# Shaping a minibinder around a tryptophan on a CBS domain protein

A tryptophan sits in a short helix of our target, a CBS domain-containing protein from Methylobacterium. Around it lie methionines, an isoleucine, a proline and a phenylalanine, with acidic residues nearby. We follow a 74-residue minibinder at this site, one replacement at a time. All structures and outcomes here are computed predictions, and none comes from an assay.

The target sequence: MSASQKPGSQASRVRHIRMDRSVREAMRLLSAPDVDALIVVDGACDETASFIGILTEREIFRSMSDKGLETLDSLVWMLTTPEFVTADVRTPPADRLQLFCAHKTNHIAIMDGLCLHSIQSIWDCVAEAPHASTAP

The starting binder: NLSEEEVFREINEAGDEFAEEVRRALERAFGRENFTMIRTEDGGWEIYLNEENRELQLDFLRFQLRRLRFRRRQ

Modelled complex:
């Protein structure tokens, strides 16, 4: 009856990286199965870490195109886009899909007030909104 | 790109909460011995960057200002 499946969802997985780490380290993390984005943070990965932005292989690819292998020794913040698309944690999945489409982005930051709640991929968002396709 | 003078001016104009955030971010990224931020008598800040990686530190500050502008538009 319920369409919410559970456990072991592997559609998208997001890991953290400090903004002062190397892109080489970011590439290692992005190469792992099911990892398609990194949460870039300032500080320790604990309660005091500040969210900086999102890093994907797209930014790495663009840097490689521009400066080649020097990219590997670049720092994560150098490739991170601080202007990210946001949605409130209470925003329904259907409205979130409009953000993905309007901004042509595959990842958005889900915010609870001023705090980062999670990074959501478009795939995860579609999985949360099955009603649009299941009501014949 | 903002010039060095523009970067320092914008940090000063952004207020003390942001300036302190920047100071902590510089300390975490570069180490406290590799820059100086001093509060001036008139309530502003003087910023002295490490000569050996001055341009890198300046780019880091430009990045922090982009973050601030983005947050304020939200």
């Amino acid at each position: 009856m319920s369409a919410s499946q559970k456990p072991g969802s592997q559609a998208s997985r997001v890991r953290h990286i400090r903004m002062d780490r190397s892109v080489r380290e970011a590439m290692r993390l992005l190469s792992a199965p099911d990892v398609d984005a990194l949460i870039v943070v300032d500080g320790a990965c604990d309660e005091t870490a500040s969210f900086i932005g999102i890093l994907t292989e797209r930014e790495i690819f663009r840097s490689m195109s521009d400066k080649g292998l020097e990219t590997l020794d670049s720092l994560v913040w150098m490739l991170t886009t601080p202007e990210f698309v946001t949605a409130d944690v209470r925003t329904p999945p259907a409205d979130r899909l409009q953000l993905f489409c309007a901004h042509k982005t595959n990842h958005i930051a889900i915010m609870d007030g001023l705090c980062l709640h999670s990074i959501q991929s478009i795939w995860d968002c579609v999985a949360e909104a099955p009603h649009a396709s299941t009501a014949p | 790109n903002l010039s060095e003078e523009e970067v320092f001016r914008e940090i000063n104009e952004a207020g003390d909460e942001f300036a302190e955030e920047v100071r902590r971010a510089l300390e975490r990224a570069f180490g406290r011995e590799n820059f100086t931020m001093i509060r001036t008598e008139d309530g502003g800040w003087e910023i002295y960057l490490n000569e050996e990686n001055r341009e890198l530190q300046l780019d880091f500050l430009r990045f922090q200002l982009r973050r601030l502008r983005f947050r304020r538009r939200q």

The binder's third helix makes most of the starting contacts, running from the target's W77 past I52 and P82 to F84. From the second helix, binder R28 forms a salt bridge with target D42. Each step changes one binder residue in the best design so far.

## D59Y

Binder D59 rests against the target's W77, so what happens with an aromatic ring there? D59Y is predicted to be severely damaging. No reliable bound arrangement emerges, leaving no contacts to explain why.

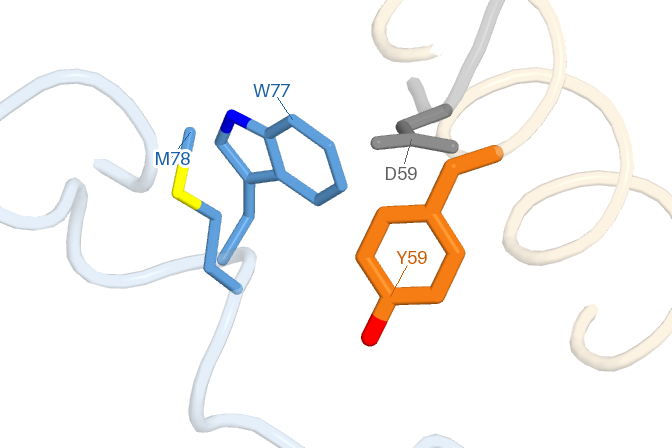
D59Y beside target W77 and M78, with the old side chain gray, the new one orange and target residues blue. Only one of the repeated predictions is pictured each time, with dashes for its possible hydrogen bonds; only those that persist from model to model count as bonds in the text.

## R67H

Binder R67 lies across the target's I52 and P82 and hydrogen-bonds to the backbone of F51. Can histidine stand in? The variant is far inferior by the score and has no convincing placement. Histidine may lack the reach and positive charge this position uses.

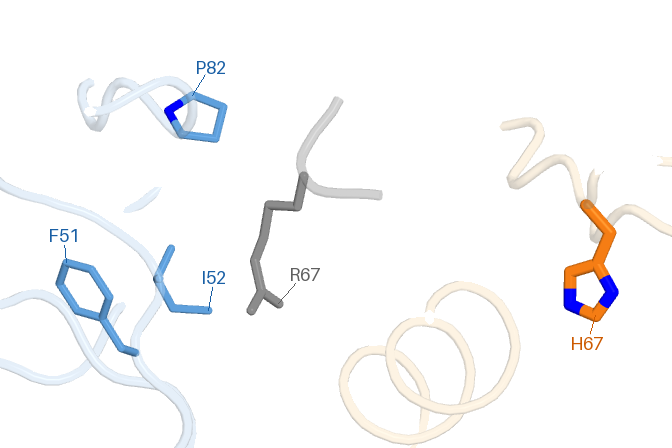
R67H laid onto the earlier design's pose, with target F51, I52 and P82.

## R67Q

What about glutamine, a flexible hydrogen-bond donor, for the same contacts with target F51, I52 and P82? R67Q is predicted to be very harmful, and its docking is also uncertain. Being polar is apparently not enough to replace arginine.

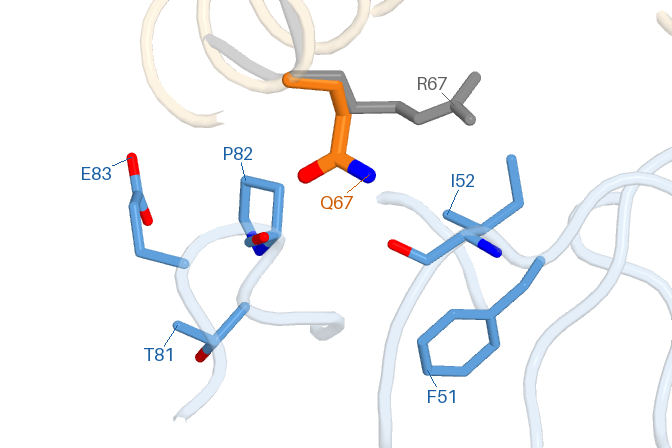
R67Q laid onto the earlier design's pose, near target F51, I52 and P82.

## D59T

Does small, neutral threonine suit binder D59's spot against target W77? The prediction is strongly deleterious, again without a trustworthy complex. Both a large and a small replacement fare badly, so size alone seems an unlikely cause.

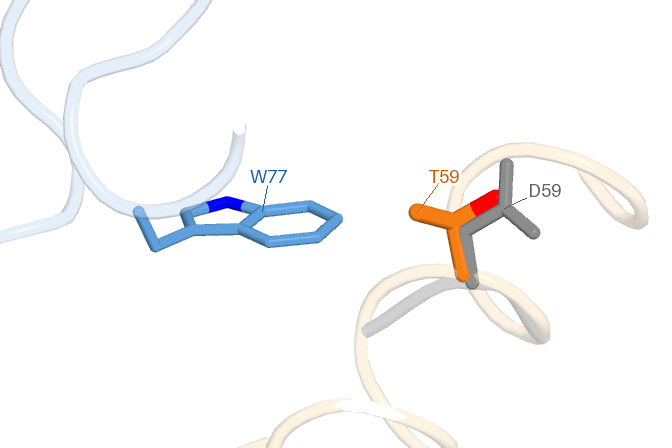
D59T laid onto the earlier design's pose, beside target W77.

## F70Y

Binder F70 covers the target's P82, E83 and F84. What does an added hydroxyl do? F70Y is inferior by the score. The tyrosine hydrogen-bonds to the F84 backbone but leaves P82, and the new bond may not repay the lost packing.

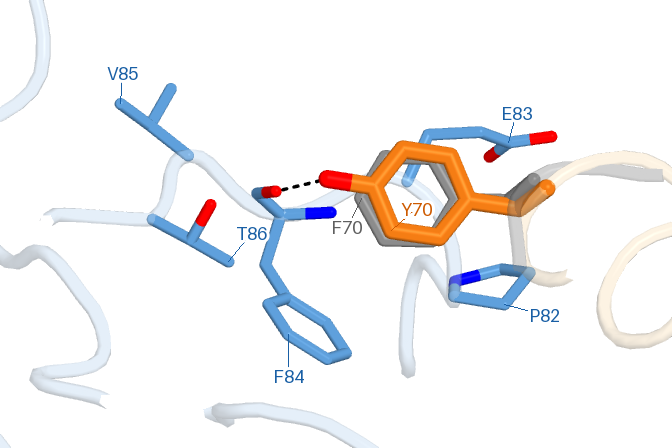
F70Y with the target stretch from P82 to T86.

## R66Y

Binder R66 touches target P82 and forms a salt bridge with E83. Could tyrosine do that work? It is predicted to be highly damaging. The ring contacts both residues and hydrogen-bonds to E83, but the charge pairing is gone, which suggests that this glutamate favors a positive partner.

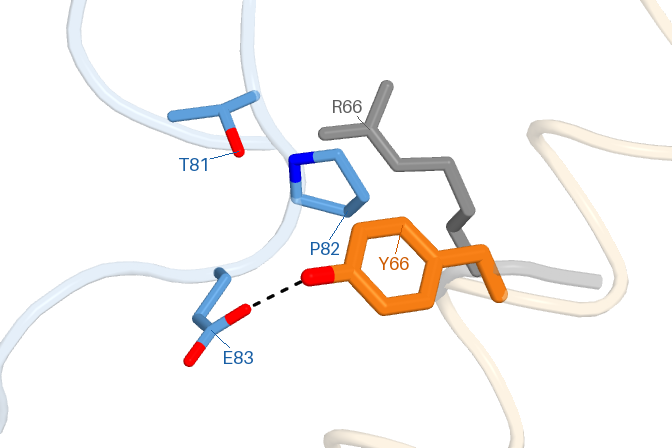
R66Y beside target T81, P82 and E83.

## F63Y

Binder F63 nestles among the target's I52, W77 and P82. How does tyrosine fare here? F63Y is predicted to be beneficial and is carried forward into the new best design so far.

The ring keeps all three partners, adds target M19 and T80, and hydrogen-bonds to the T80 backbone. A hydroxyl costs energy to strip of water, and here it probably earns that back by finding a partner without sacrificing ring contacts.

Nearby, binder R67 trades its bond to target F51 for a salt bridge with D42. Binder D59 leaves target W77, and binder R28 loses its packing against target D42.

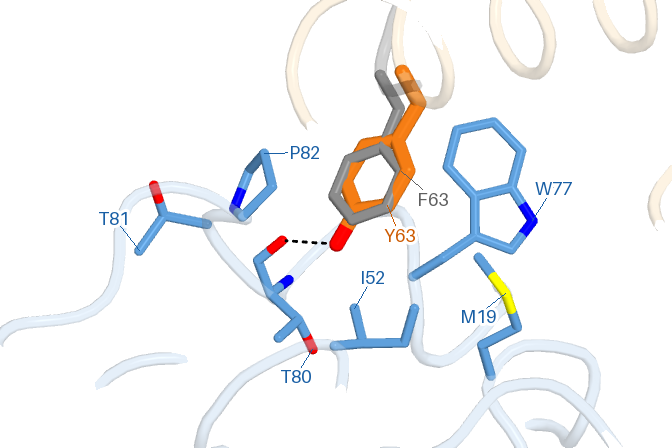
F63Y among target M19, I52, W77, T80, T81 and P82.

## R67L

Binder R67 now pairs with target D42 while lying on I52 and P82. Is leucine sufficient? R67L is inferior by the score. It keeps the nonpolar contacts but cannot form the salt bridge. Binder D59 returns to target W77, while binder Y63 gives up target M19 and its T80 bond for a T81 contact and a bond to the I52 backbone. Either the missing charge or this rearrangement could be responsible.

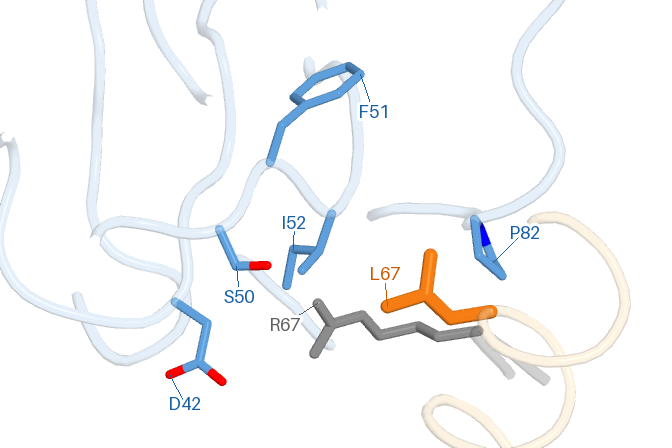
R67L with target D42, F51, I52 and P82.

## F70N

In the best design so far, binder F70 leans on target E83 and F84. What if it becomes asparagine? The replacement is predicted to be strongly deleterious. Asparagine touches P82 and E83 and bonds to the P82 backbone, but loses F84. Once more, a hydrogen bond seems a poor exchange for phenylalanine's packing.

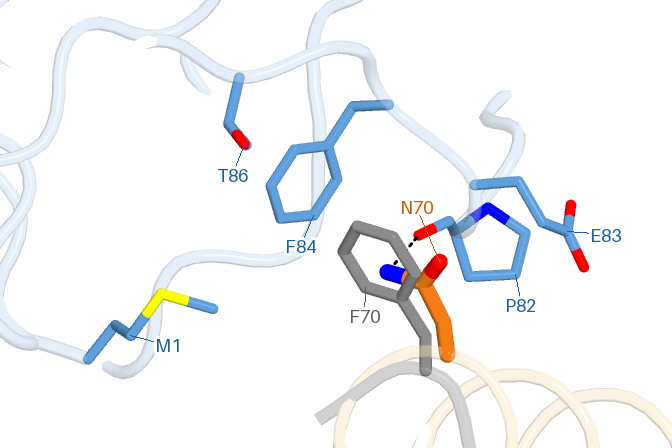
F70N near target P82, E83 and F84.

## Q64M

Binder Q64 only grazes the target's M19. How does a more hydrophobic methionine do there? Q64M is far inferior by the score, with no dependable binding geometry. So faint an original contact does not explain the result.

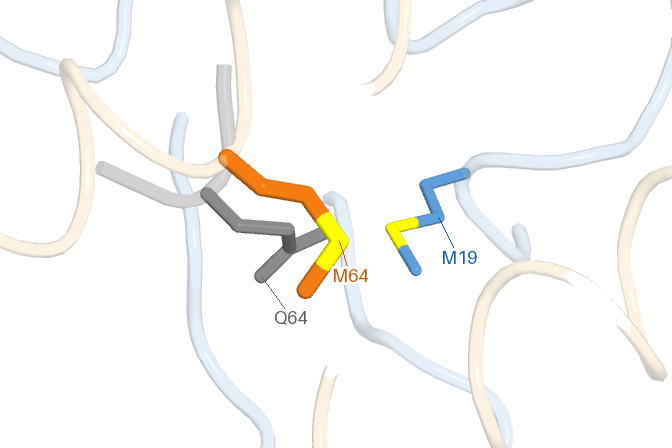
Q64M beside target M19.

## F70L

Can leucine, nonpolar but not aromatic, take over binder F70's contacts with target E83 and F84? F70L is predicted to be very harmful, and the binder finds no credible position. Since tyrosine is the mildest loss at this position, a flat ring probably matters beyond hydrophobicity.

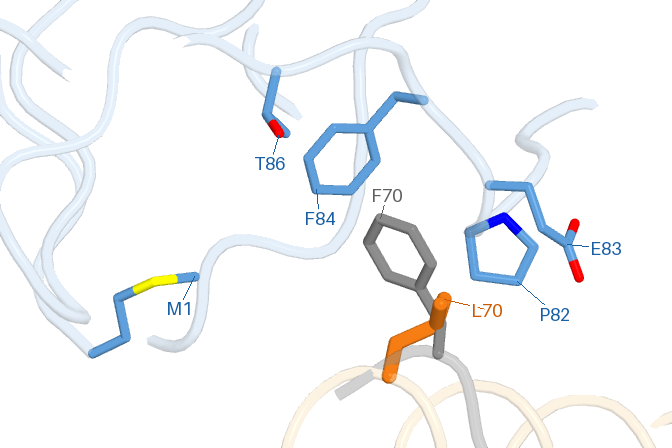
F70L near target P82, E83 and F84.

## F60M

Binder F60 sits against target M19 and W77. Is flexible methionine an equivalent? It is predicted to be severely damaging. Both partners remain in contact, so their identity offers no explanation. Perhaps a rigid ring fits the tryptophan more snugly.

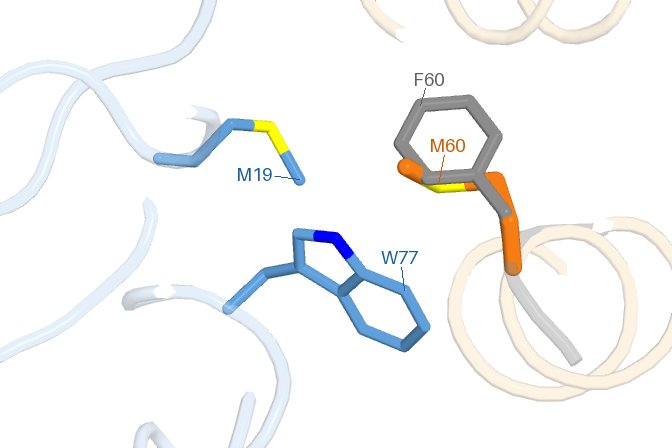
F60M with target M19 and W77.

## A25S

On the binder's second helix, A25 just brushes target D42. What difference does serine make? A25S is predicted to be advantageous and joins F63Y in the best design so far. Serine hydrogen-bonds to D42, while binder R67 loses its salt bridge to that residue. A short donor probably suits the carboxylate because it has little flexibility to give up on binding.

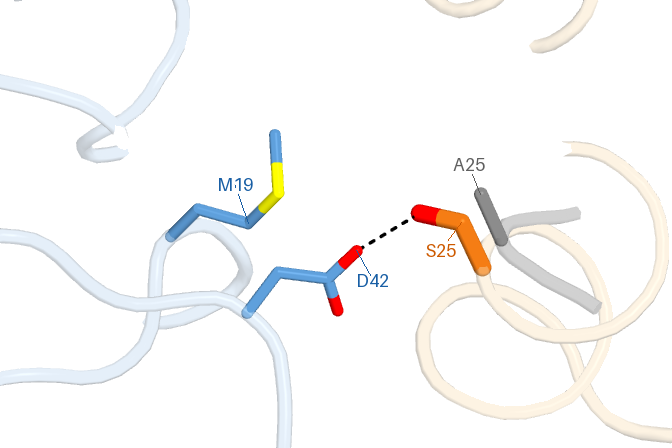
A25S near target M19 and D42.

## R71M

Binder R71 makes only glancing contact with target M1. Does methionine change anything? R71M is predicted to be neutral and is not kept. It gains a contact with target F84, but extra packing at this edge seems to add little.

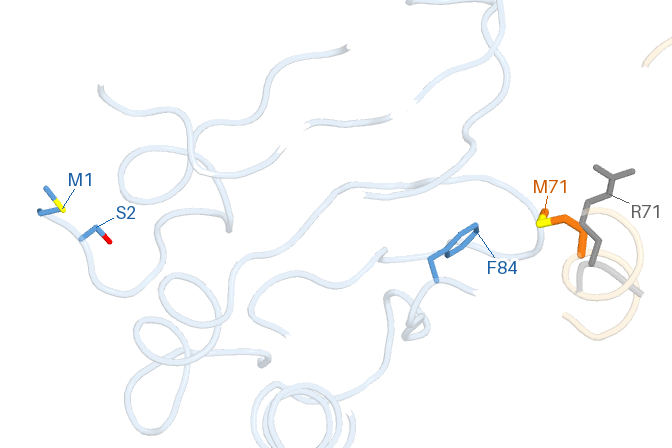
R71M with target M1, S2 and F84.

## Y63R

Binder Y63 contacts target M19, I52, W77, T80 and P82, and bonds to the T80 backbone. Can arginine fill that space? Y63R is far inferior by the score. It touches W77 and M78 and bonds to the backbones of M78 and T80, but abandons M19, I52 and P82. Binder L56 and Q74 regain contacts with target M78 and T86, respectively. These gains apparently cannot replace an aromatic ring amid nonpolar neighbors.

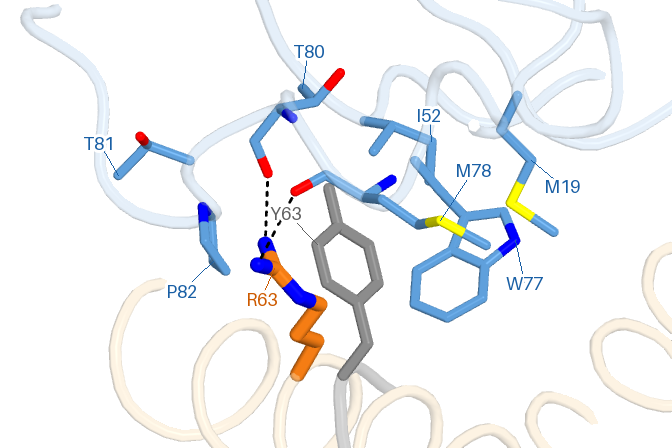
Y63R among target M19, I52, W77, M78, T80 and P82.

## R67E

Binder R67 still lies on target I52 and P82. What follows if its charge is reversed? R67E is predicted to be strongly deleterious. The binder is modelled in a different orientation, with the glutamate paired to target R58. Repulsion from target D42 may disfavor the original placement.

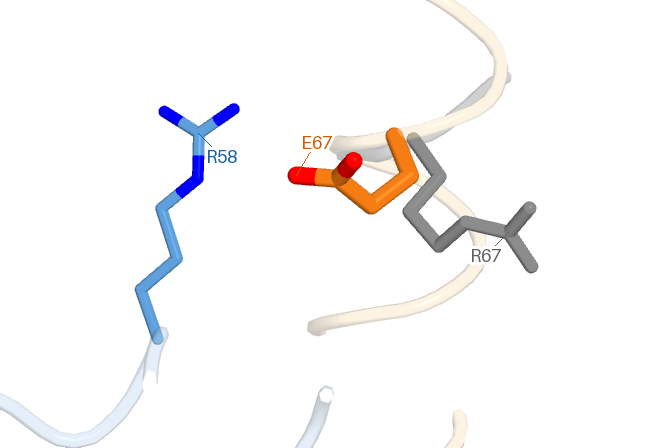
R67E with target R58, the old binder laid onto the new pose.

## What the target wants

The best design overall carries A25S+F63Y. It is far superior to the start by the score, and its interface is predicted with confidence.

The final binder: NLSEEEVFREINEAGDEFAEEVRRSLERAFGRENFTMIRTEDGGWEIYLNEENRELQLDFLRYQLRRLRFRRRQ

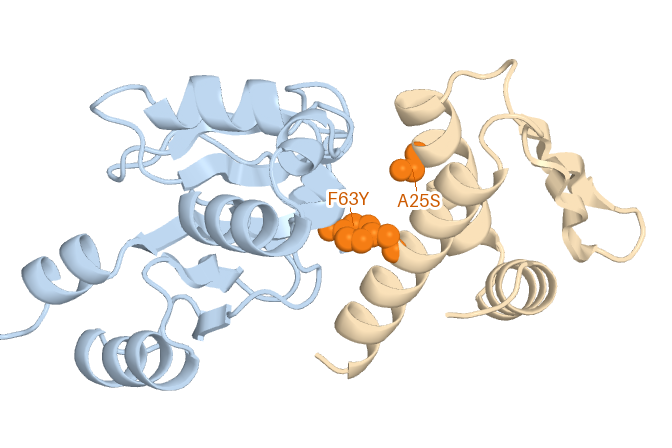
The final complex, with the target pale blue, the binder pale orange and the side chains changed from the start as orange spheres.

The predictions favor three aromatic residues along the binder's third helix. F60 meets target M19 and W77, with binder L56 also against the tryptophan. Y63 fills the space among target M19, I52, W77 and P82 and bonds to the T80 backbone. F70 covers target P82, E83 and F84, where phenylalanine does better than tyrosine.

Around these rings, the predictions favor positive charges and hydrogen-bond donors. Binder R66 pairs with target E83, and binder S25 and R28 both engage target D42. Binder position 67, over target I52 and P82, prefers arginine to every alternative tried, although its final contacts are only packing.

The models argue against giving up the rings, removing the charge at binder position 66, placing an acid at 67, or trading good packing for a hydrogen bond. They also counsel caution at binder D59 and Q64, where the replacements tried are predicted to be very harmful despite sparse contact with the target.